# Antibody side chains at the surface of BU473

The target is the uncharacterized protein BU473 from Buchnera aphidicola subsp. Acyrthosiphon pisum.

Target sequence: MTLEKIKKYLISKINIKFIEIYDDSQFHHYSKKGLTHLRIIIISDDFINQTLINRHRIIFSMLSKMIEKKIYSLTLNTYTLNEWKDKKLKKTSNVKCVKKNNIL

Starting Fv, numbered sequentially along each chain: VH: EVQLVQSGAEVKKPGASVKVSCKASGYTFIDSSLHWVRQAPGQGLEWIGGIFLNLDITVYRRKFQGRVTMTADTSTSTVYMELSSLRSEDTAVYYCARGNNHRAVDVWGQGTLVTVSS VL: DVQVTQSPSSLSASVGDRVTITCRSSQSLKALNGKDRLSWYLHKPGKAPQLLIYEASKRASGVPDRFSGSGSGTDFTLTISSLQPEDFATYYCMQGNEPPFTFGQGTKVEIK

Structure prediction before any mutation:
């Protein structure tokens, strides 16, 4: 099983604007045969009106069906396009605009 | 206005190759997928494959795998479809069409007639 | 591969008639976000196909109100509420849920 096969499968199911997949298995020494620790970043507007928990449940289910070996750790960062833009904007604004604001 | 403009009609002999172009305008080229669909005389519509430009991935229908290549030139906003080892049953009108996030094709090129005859 | 099958293969109708075309898929076309990835197209000889309906029931821009789509999962219907002279054409459904994307065989709507 390769990262390319995983990426292509996710692309077949999700309208992906951006995807990166990292295989972190080498840092944990749990598997000698591959993909046990994955970190995935997906930007897609298919996530609009989907809770973060629901997004993660769906993607985990898809990967579990595809991957015969057990995934010990799956880190998912999922965003709509607006969430991604807003994350970048808040990161910039938080450096400049707000620390311990009482109105919050 | 979103437009897809295709190259002109082609006449080919069996065993040759054809390369059809599809120039896109009126939208951000890499934001949408582009697909090729054909219609042979008296037949329905048949999807050949598509290119997902933002991901640099092509997907082909299995019956064309090995005979079709889809490429893109982002500097000219143009997608190409090359079909090799042509047979008479490849005679058809070939359309390019823009895919969208609803998994539909919403804009179509005018079509390119490819005729394969001895 | 996901197959989609249309019914009927052809029909004859008069201007003003209500026309119904069905499309059945061998697998559910419902995406993970709950939307149906089925679309309907109109195709006239010598012209490019035209998108009519996407996501089973949503009209594409500029498509008249007489065209409507319904259904979910595996069973879908295109309805033309009052057939106009320009509506005599071949209609196709297409599934876009999984590559290879597949079209129905077409339904030719002819003038009586």
């Amino acid at each position: 099983m390769t990262l390319e096969k995983i990426k292509k499968y996710l692309i077949s199911k999700i309208n992906i604007k951006f995807i990166e997949i990292y295989d972190d298995s080498q840092f944990h020494h749990y598997s000698k045969k591959g993909l046990t620790h994955l970190r995935i970043i997906i930007i897609s507007d298919d996530f609009i009106n989907q809770t973060l928990i629901n997004r993660h449940r769906i993607i985990f289910s898809m990967l579990s069906k595809m991957i015969e070996k057990k995934i010990y750790s799956l880190t998912l960062n999922t965003y709509t396009l607006n969430e991604w833009k807003d994350k970048k904007l808040k990161k910039t604004s938080n450096v400049k605009c707000v620390k311990k604001n009482n109105i919050l | 206005e979103v437009q897809l403009v295709q190259s002109g009609a082609e006449v080919k002999k069996p065993g040759a190759s054809v390369k059809v172009s599809c120039k896109a305008s009126g939208y951000t080229f890499i934001d949408s997928s582009l697909h090729w669909v054909r219609q042979a005389p008296g037949q329905g519509l048949e999807w050949i494959g598509g290119i997902f430009l933002n991901l640099d991935i092509t997907v082909y229908r299995r019956k064309f795998q090995g005979r079709v290549t889809m490429t893109a030139d982002t500097s000219t906003s143009t997608v190409y479809m090359e079909l090799s080892s042509l047979r008479s049953e490849d005679t058809a009108v070939y359309y390019c069409a823009r895919g969208n996030n609803h998994r539909a094709v919403d804009v179509w090129g005018q079509g390119t007639l490819v005729t394969v005859s001895s | 591969d996901v197959q989609v099958t249309q019914s009927p293969s052809s029909l004859s109708a008069s201007v003003g008639d209500r026309v119904t075309i069905t499309c059945r898929s061998s697998q559910s076309l419902k995406a993970l976000n709950g939307k149906d990835r089925l679309s309907w197209y109109l195709h006239k000889p010598g012209k490019a196909p035209q998108l009519l309906i996407y996501e089973a029931s949503k009209r594409a821009s500029g498509v008249p109100d007489r065209f409507s789509g319904s259904g979910s999962g595996t069973d879908f219907t295109l309805t033309i509420s009052s057939l106009q002279p320009e509506d005599f054409a071949t209609y196709y459904c297409m599934q876009g849920n999984e590559p290879p994307f597949t079209f129905g065989q077409g339904t030719k709507v002819e003038i009586k």

All structures and outcomes here are computed predictions, and none has been confirmed by experiment.

## The VH CDR3 loop and the VL contacts

Round 1 makes the change VH R103S, and predicted affinity decreases sharply. In the parent sequence, VH Arg103 hydrogen-bonds to target Asn15 and to the backbone of target Ile11 and Ser12. The serine variant cannot be placed reliably on the target, perhaps because so short a side chain fails to reach these partners.

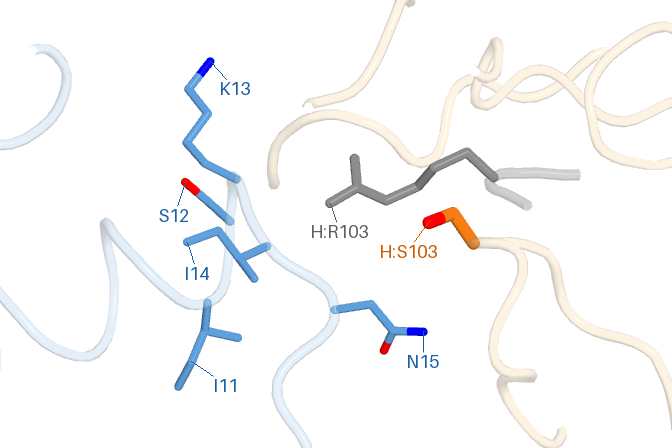
VH R103S is shown with the old side chain in gray, the new one in orange, and target Ile11 through Asn15 in blue. Dashes in these pictures mark polar contacts in a single prediction; the text counts only contacts that most of the models share.

Round 2, VH N101D + VL L32I + VL N33S, leaves predicted affinity about level. VH Asp101 trades packing on target Asn15 for a salt bridge to target Lys17. VL Leu32 lies against target Ile58 and Met62, whereas isoleucine meets target Ile14, Asp46, Phe47 and Ile58. VL Ser33 rests on target Asp46, while VH Asn54 loses a hydrogen bond. Gains and losses may cancel, and the parent sequence stays.

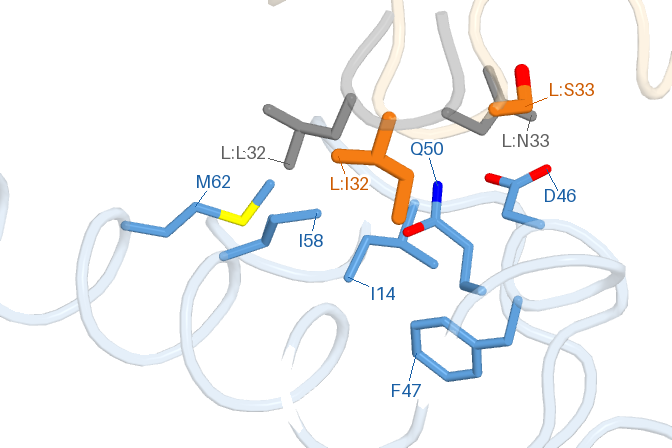
VL L32I + VL N33S appears with target Ile14, Asp46, Phe47, Gln50, Ile58 and Met62.

Round 3 tries VH R103N, with essentially no predicted effect. Of the arginine's hydrogen bonds, asparagine keeps only the one to the backbone of target Ser12, while VH Thr58 and VH Val59 pick up target Lys8. The change is not kept, but it suggests that a suitably placed hydrogen-bond donor matters more here than positive charge.

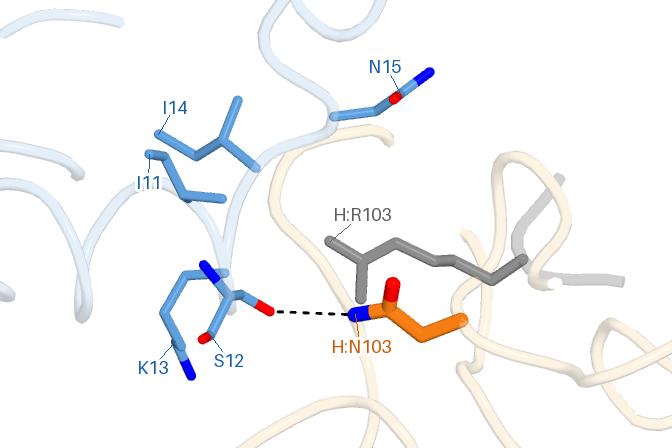
VH R103N is drawn beside target Ile11 through Asn15.

In round 4, VL R37L + VL E98Q brings a large predicted loss. VL Arg37 pairs with target Asp46 and bonds to the backbone of target Lys13, whose side chain pairs with VL Glu98. The variant yields no trustworthy complex. Removing both salt bridges is a likely cause, though their shares cannot be separated.

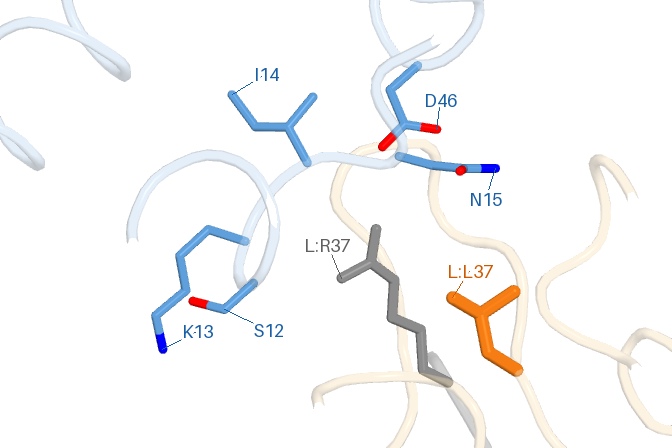
VL R37L is shown with target Ser12 through Asn15 and Asp46.

## The surfaces around target Ile11, Lys17 and Asp46

Round 5, VH I57A + VL N97V, is expected to hurt slightly. VH Ile57 sits against target Ile11, which alanine hardly reaches, and VL position 97 only grazes target Ser12 with either residue. New contacts from VH Leu55 to target Lys7 and Phe18 may offset some of the lost hydrophobic packing.

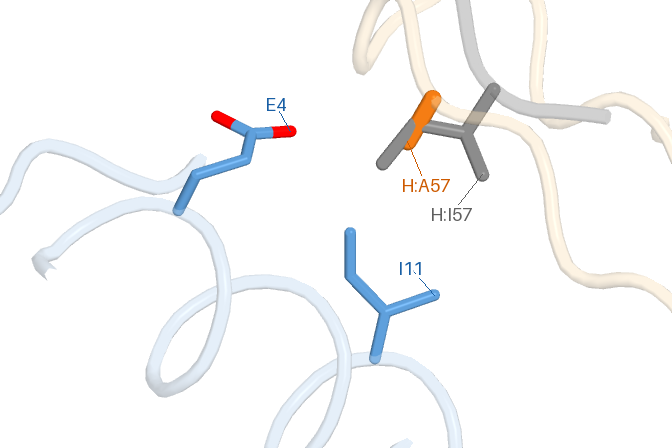
VH I57A appears with target Glu4 and Ile11.

With VH N101Y + VL N33H in round 6, predicted affinity decreases. VH Tyr101 keeps the asparagine's contacts with target Asn15 and adds hydrogen bonds to target Asp45 and Asp46. VL His33 also bonds to that Asp46, but VH Leu55 comes away from target Ile16. The contacts, mostly gains, do not readily explain the result.

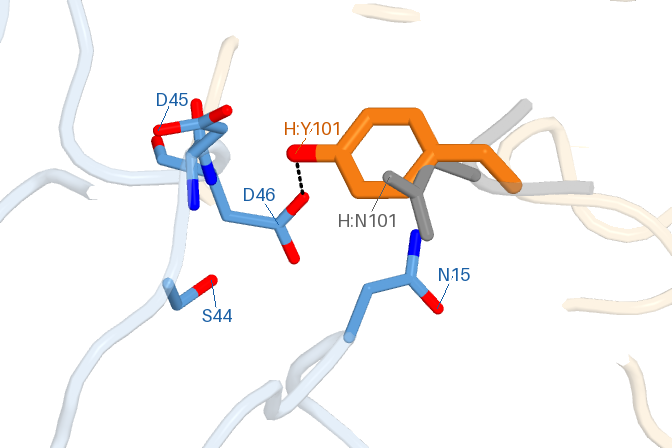
VH N101Y is drawn with target Asn15, Ser44, Asp45 and Asp46.

Round 7 combines VH D31Y + VH N54A and gives a predicted loss. VH Asp31 only brushes target Lys17, and its tyrosine replacement reaches target Leu104. The amide of VH Asn54 bonds to the backbone of target Ile16 and Lys17, which alanine's methyl group cannot do. The lost bonds plausibly outweigh the new packing.

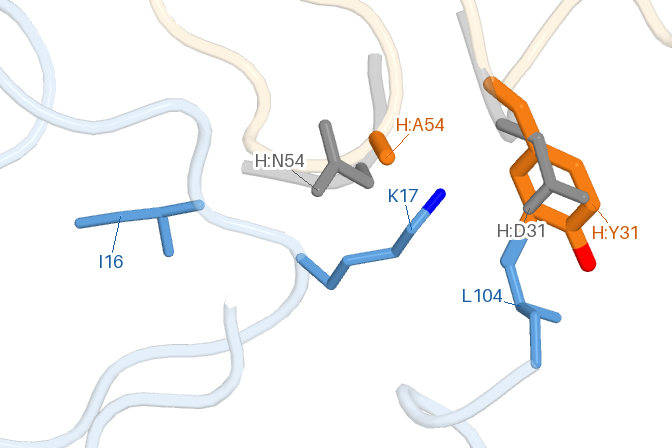
VH D31Y + VH N54A is shown with target Ile16, Lys17 and Leu104.

In round 8, VH L55V + VL E98W is expected to hurt. VH Leu55 spans target Ile11 and Ile16, but the shorter valine reaches only the first. VL Trp98 lies against target Tyr9 and Lys13, giving up the glutamate's salt bridge to that lysine. Either change could be responsible.

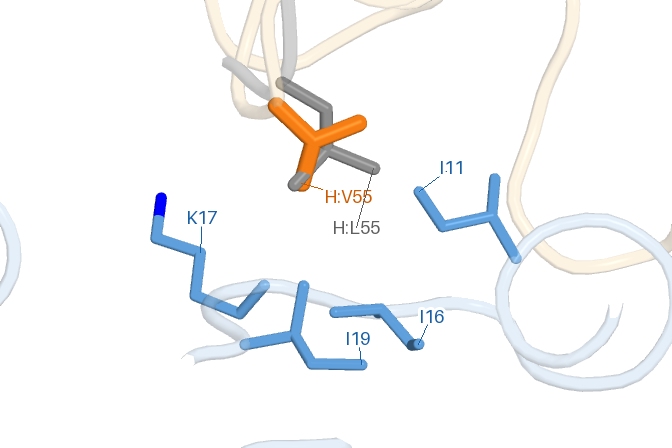
VH L55V appears with target Ile11, Ile16, Lys17 and Ile19.

Round 9 introduces VH N54L + VH N101D + VL R37S, and predicted affinity falls steeply. No dependable structure results, so only the old contacts offer clues. VH Leu54 lacks the amide that bonds to the target backbone, and VL Ser37 lacks the charge that pairs with target Asp46. These are likelier causes than VH Asp101, which is tolerated in round 2.

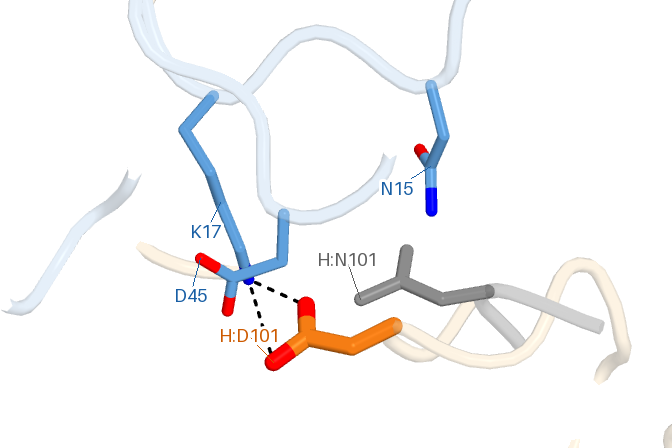
VH N101D is drawn with target Asn15, Lys17 and Asp45.

Round 10, VH D31W + VH N54S + VH R103Y, produces a large predicted loss. The variant's placement is uncertain. Replacing VH Asn54 and VH Arg103 together probably disrupts hydrogen bonding to the target backbone between Ile11 and Lys17, and the two aromatic rings may fit poorly. The starting design remains the parent sequence.

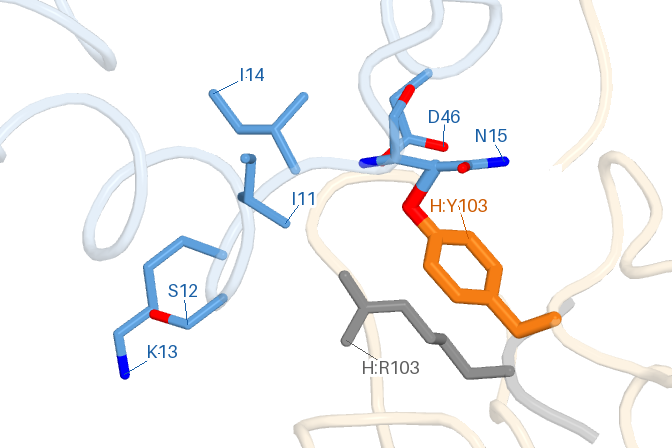
VH R103Y is shown with target Ile11 through Asn15 and Asp46.

## Target Ser12 and the hydrophobic patches

Round 11 makes the change VL P99N, and predicted affinity increases. Both residues rest against target Ser12, but VL Asn99 also bonds to it through its own backbone. Proline has no amide hydrogen and restricts loop shape, so the benefit may come from freeing the backbone. This variant becomes the parent sequence.

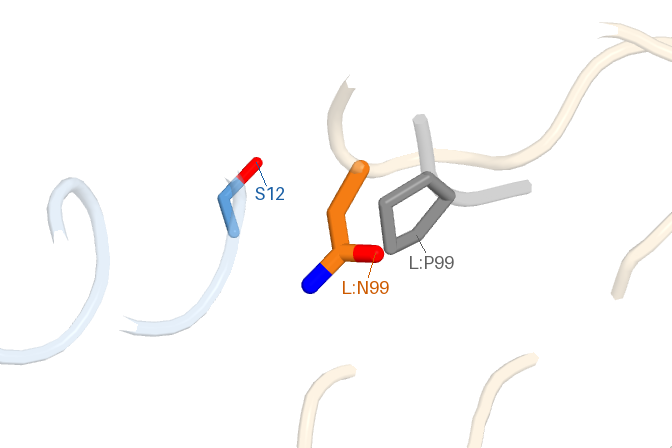
VL P99N appears beside target Ser12.

In round 12, VH N101D + VL L32I gives a predicted gain. VH Asp101 retains the contacts with target Asn15 and adds a salt bridge to target Lys17. VL Ile32 covers target Ile14, Asp46, Phe47 and Ile58, as leucine does in this parent sequence, and its backbone gains a bond to target Gln50. Both changes are carried forward, with neither isolated as the cause. The neutral result of round 2 may reflect its additional VL N33S or its proline at VL position 99.

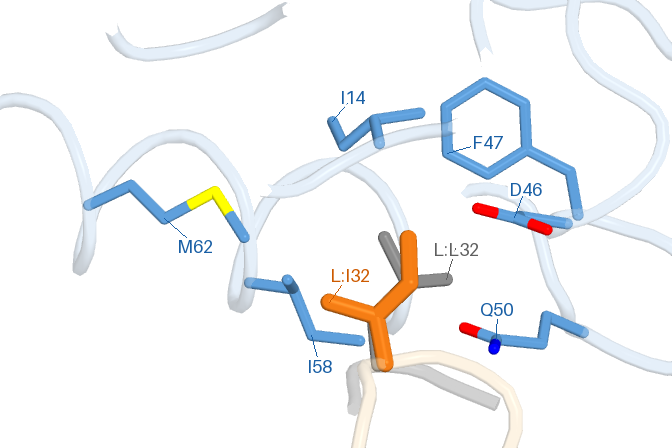
VL L32I is drawn with target Ile14, Asp46, Phe47, Gln50, Ile58 and Met62.

Round 13 tests VH F52M, and predicted affinity holds roughly steady. Methionine contacts target Ile11 as phenylalanine does, although VH Ile57 loses touch with that residue. A nonpolar side chain seems sufficient, aromatic or not. The parent sequence keeps VH Phe52.

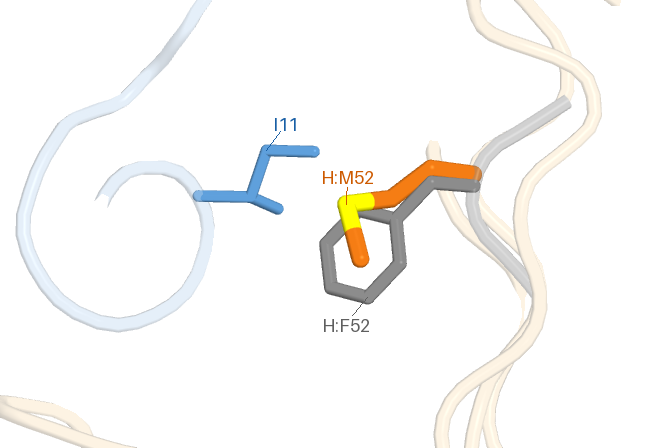
VH F52M is shown beside target Ile11.

Round 14, VH S32H + VL N97V + VL N99L, is expected to help. VL Leu99 still lies against target Ser12, and their hydrogen bond now runs backbone to backbone. VH position 32 has no stable target contact before or after, and VL position 97 remains peripheral. Elsewhere, VL Ile32 exchanges target Asp46 for Met62, and VL Arg37 loses its bond to target Lys13. No single change can be credited, and all three enter the parent sequence.

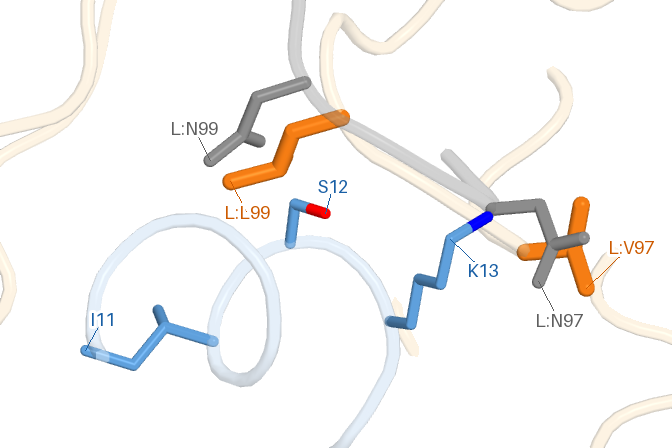
VL N99L + VL N97V appears with target Ile11, Ser12 and Lys13.

With VH L55S + VL R37S in round 15, predicted affinity decreases. VH Ser55 only skims target Ile11 and Ile16, which leucine covers, and VL Ser37 gives up the salt bridge to target Asp46. VH Asn54 also loses both bonds to the target backbone, suggesting that the adjacent leucine helps position it. Neither change is kept.

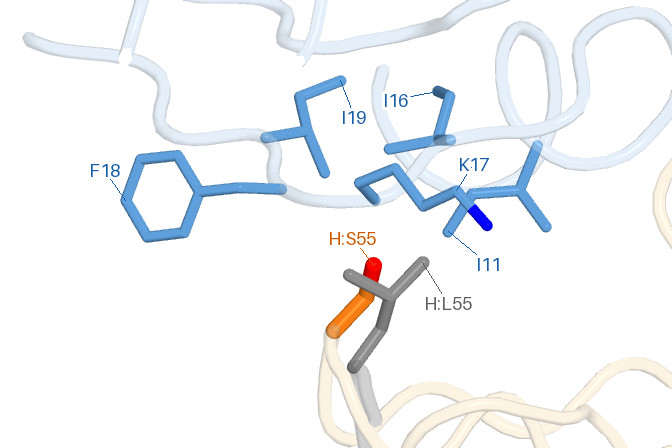
VH L55S is drawn with target Ile11 and Ile16 through Ile19.

## The interface as a whole

The best design comes from round 14 and shows a large predicted gain over the start, from which it differs by VH S32H + VH N101D + VL L32I + VL N97V + VL P99L.

Final sequence: VH: EVQLVQSGAEVKKPGASVKVSCKASGYTFIDHSLHWVRQAPGQGLEWIGGIFLNLDITVYRRKFQGRVTMTADTSTSTVYMELSSLRSEDTAVYYCARGNDHRAVDVWGQGTLVTVSS VL: DVQVTQSPSSLSASVGDRVTITCRSSQSLKAINGKDRLSWYLHKPGKAPQLLIYEASKRASGVPDRFSGSGSGTDFTLTISSLQPEDFATYYCMQGVELPFTFGQGTKVEIK

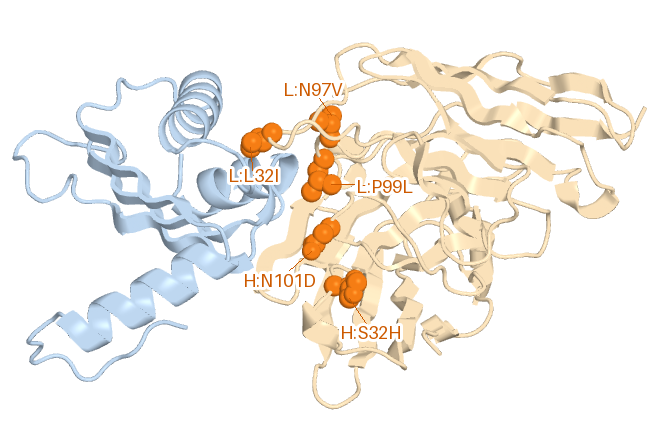
The final complex shows the target in pale blue and the binder in pale orange, with side chains that differ from the start as orange spheres.

The predictions favor a binder that covers two hydrophobic patches. Nonpolar side chains at VH positions 52, 55 and 57 gather around target Ile11, with VH Leu55 long enough to reach target Ile16, while VL Ile32 meets target Ile14, Ile58 and Met62.

They also favor hydrogen bonds to the target's exposed backbone, supplied by VH Asn54, by arginine or asparagine at VH position 103, and by the main chain at VL position 99, where designs with asparagine or leucine outrank those with proline. Three charge pairs complete the modelled interface: VH Asp101 with target Lys17, VL Arg37 with target Asp46, and VL Glu98 with target Lys13.

The clearest thing to avoid is serine at VH position 103. Combined changes also argue against shrinking VH Leu55 or VH Ile57, replacing VH Asn54, or removing the charge from VL Arg37 or VL Glu98. Every combination that introduces tyrosine or tryptophan gives a predicted loss, even when the ring finds new contacts.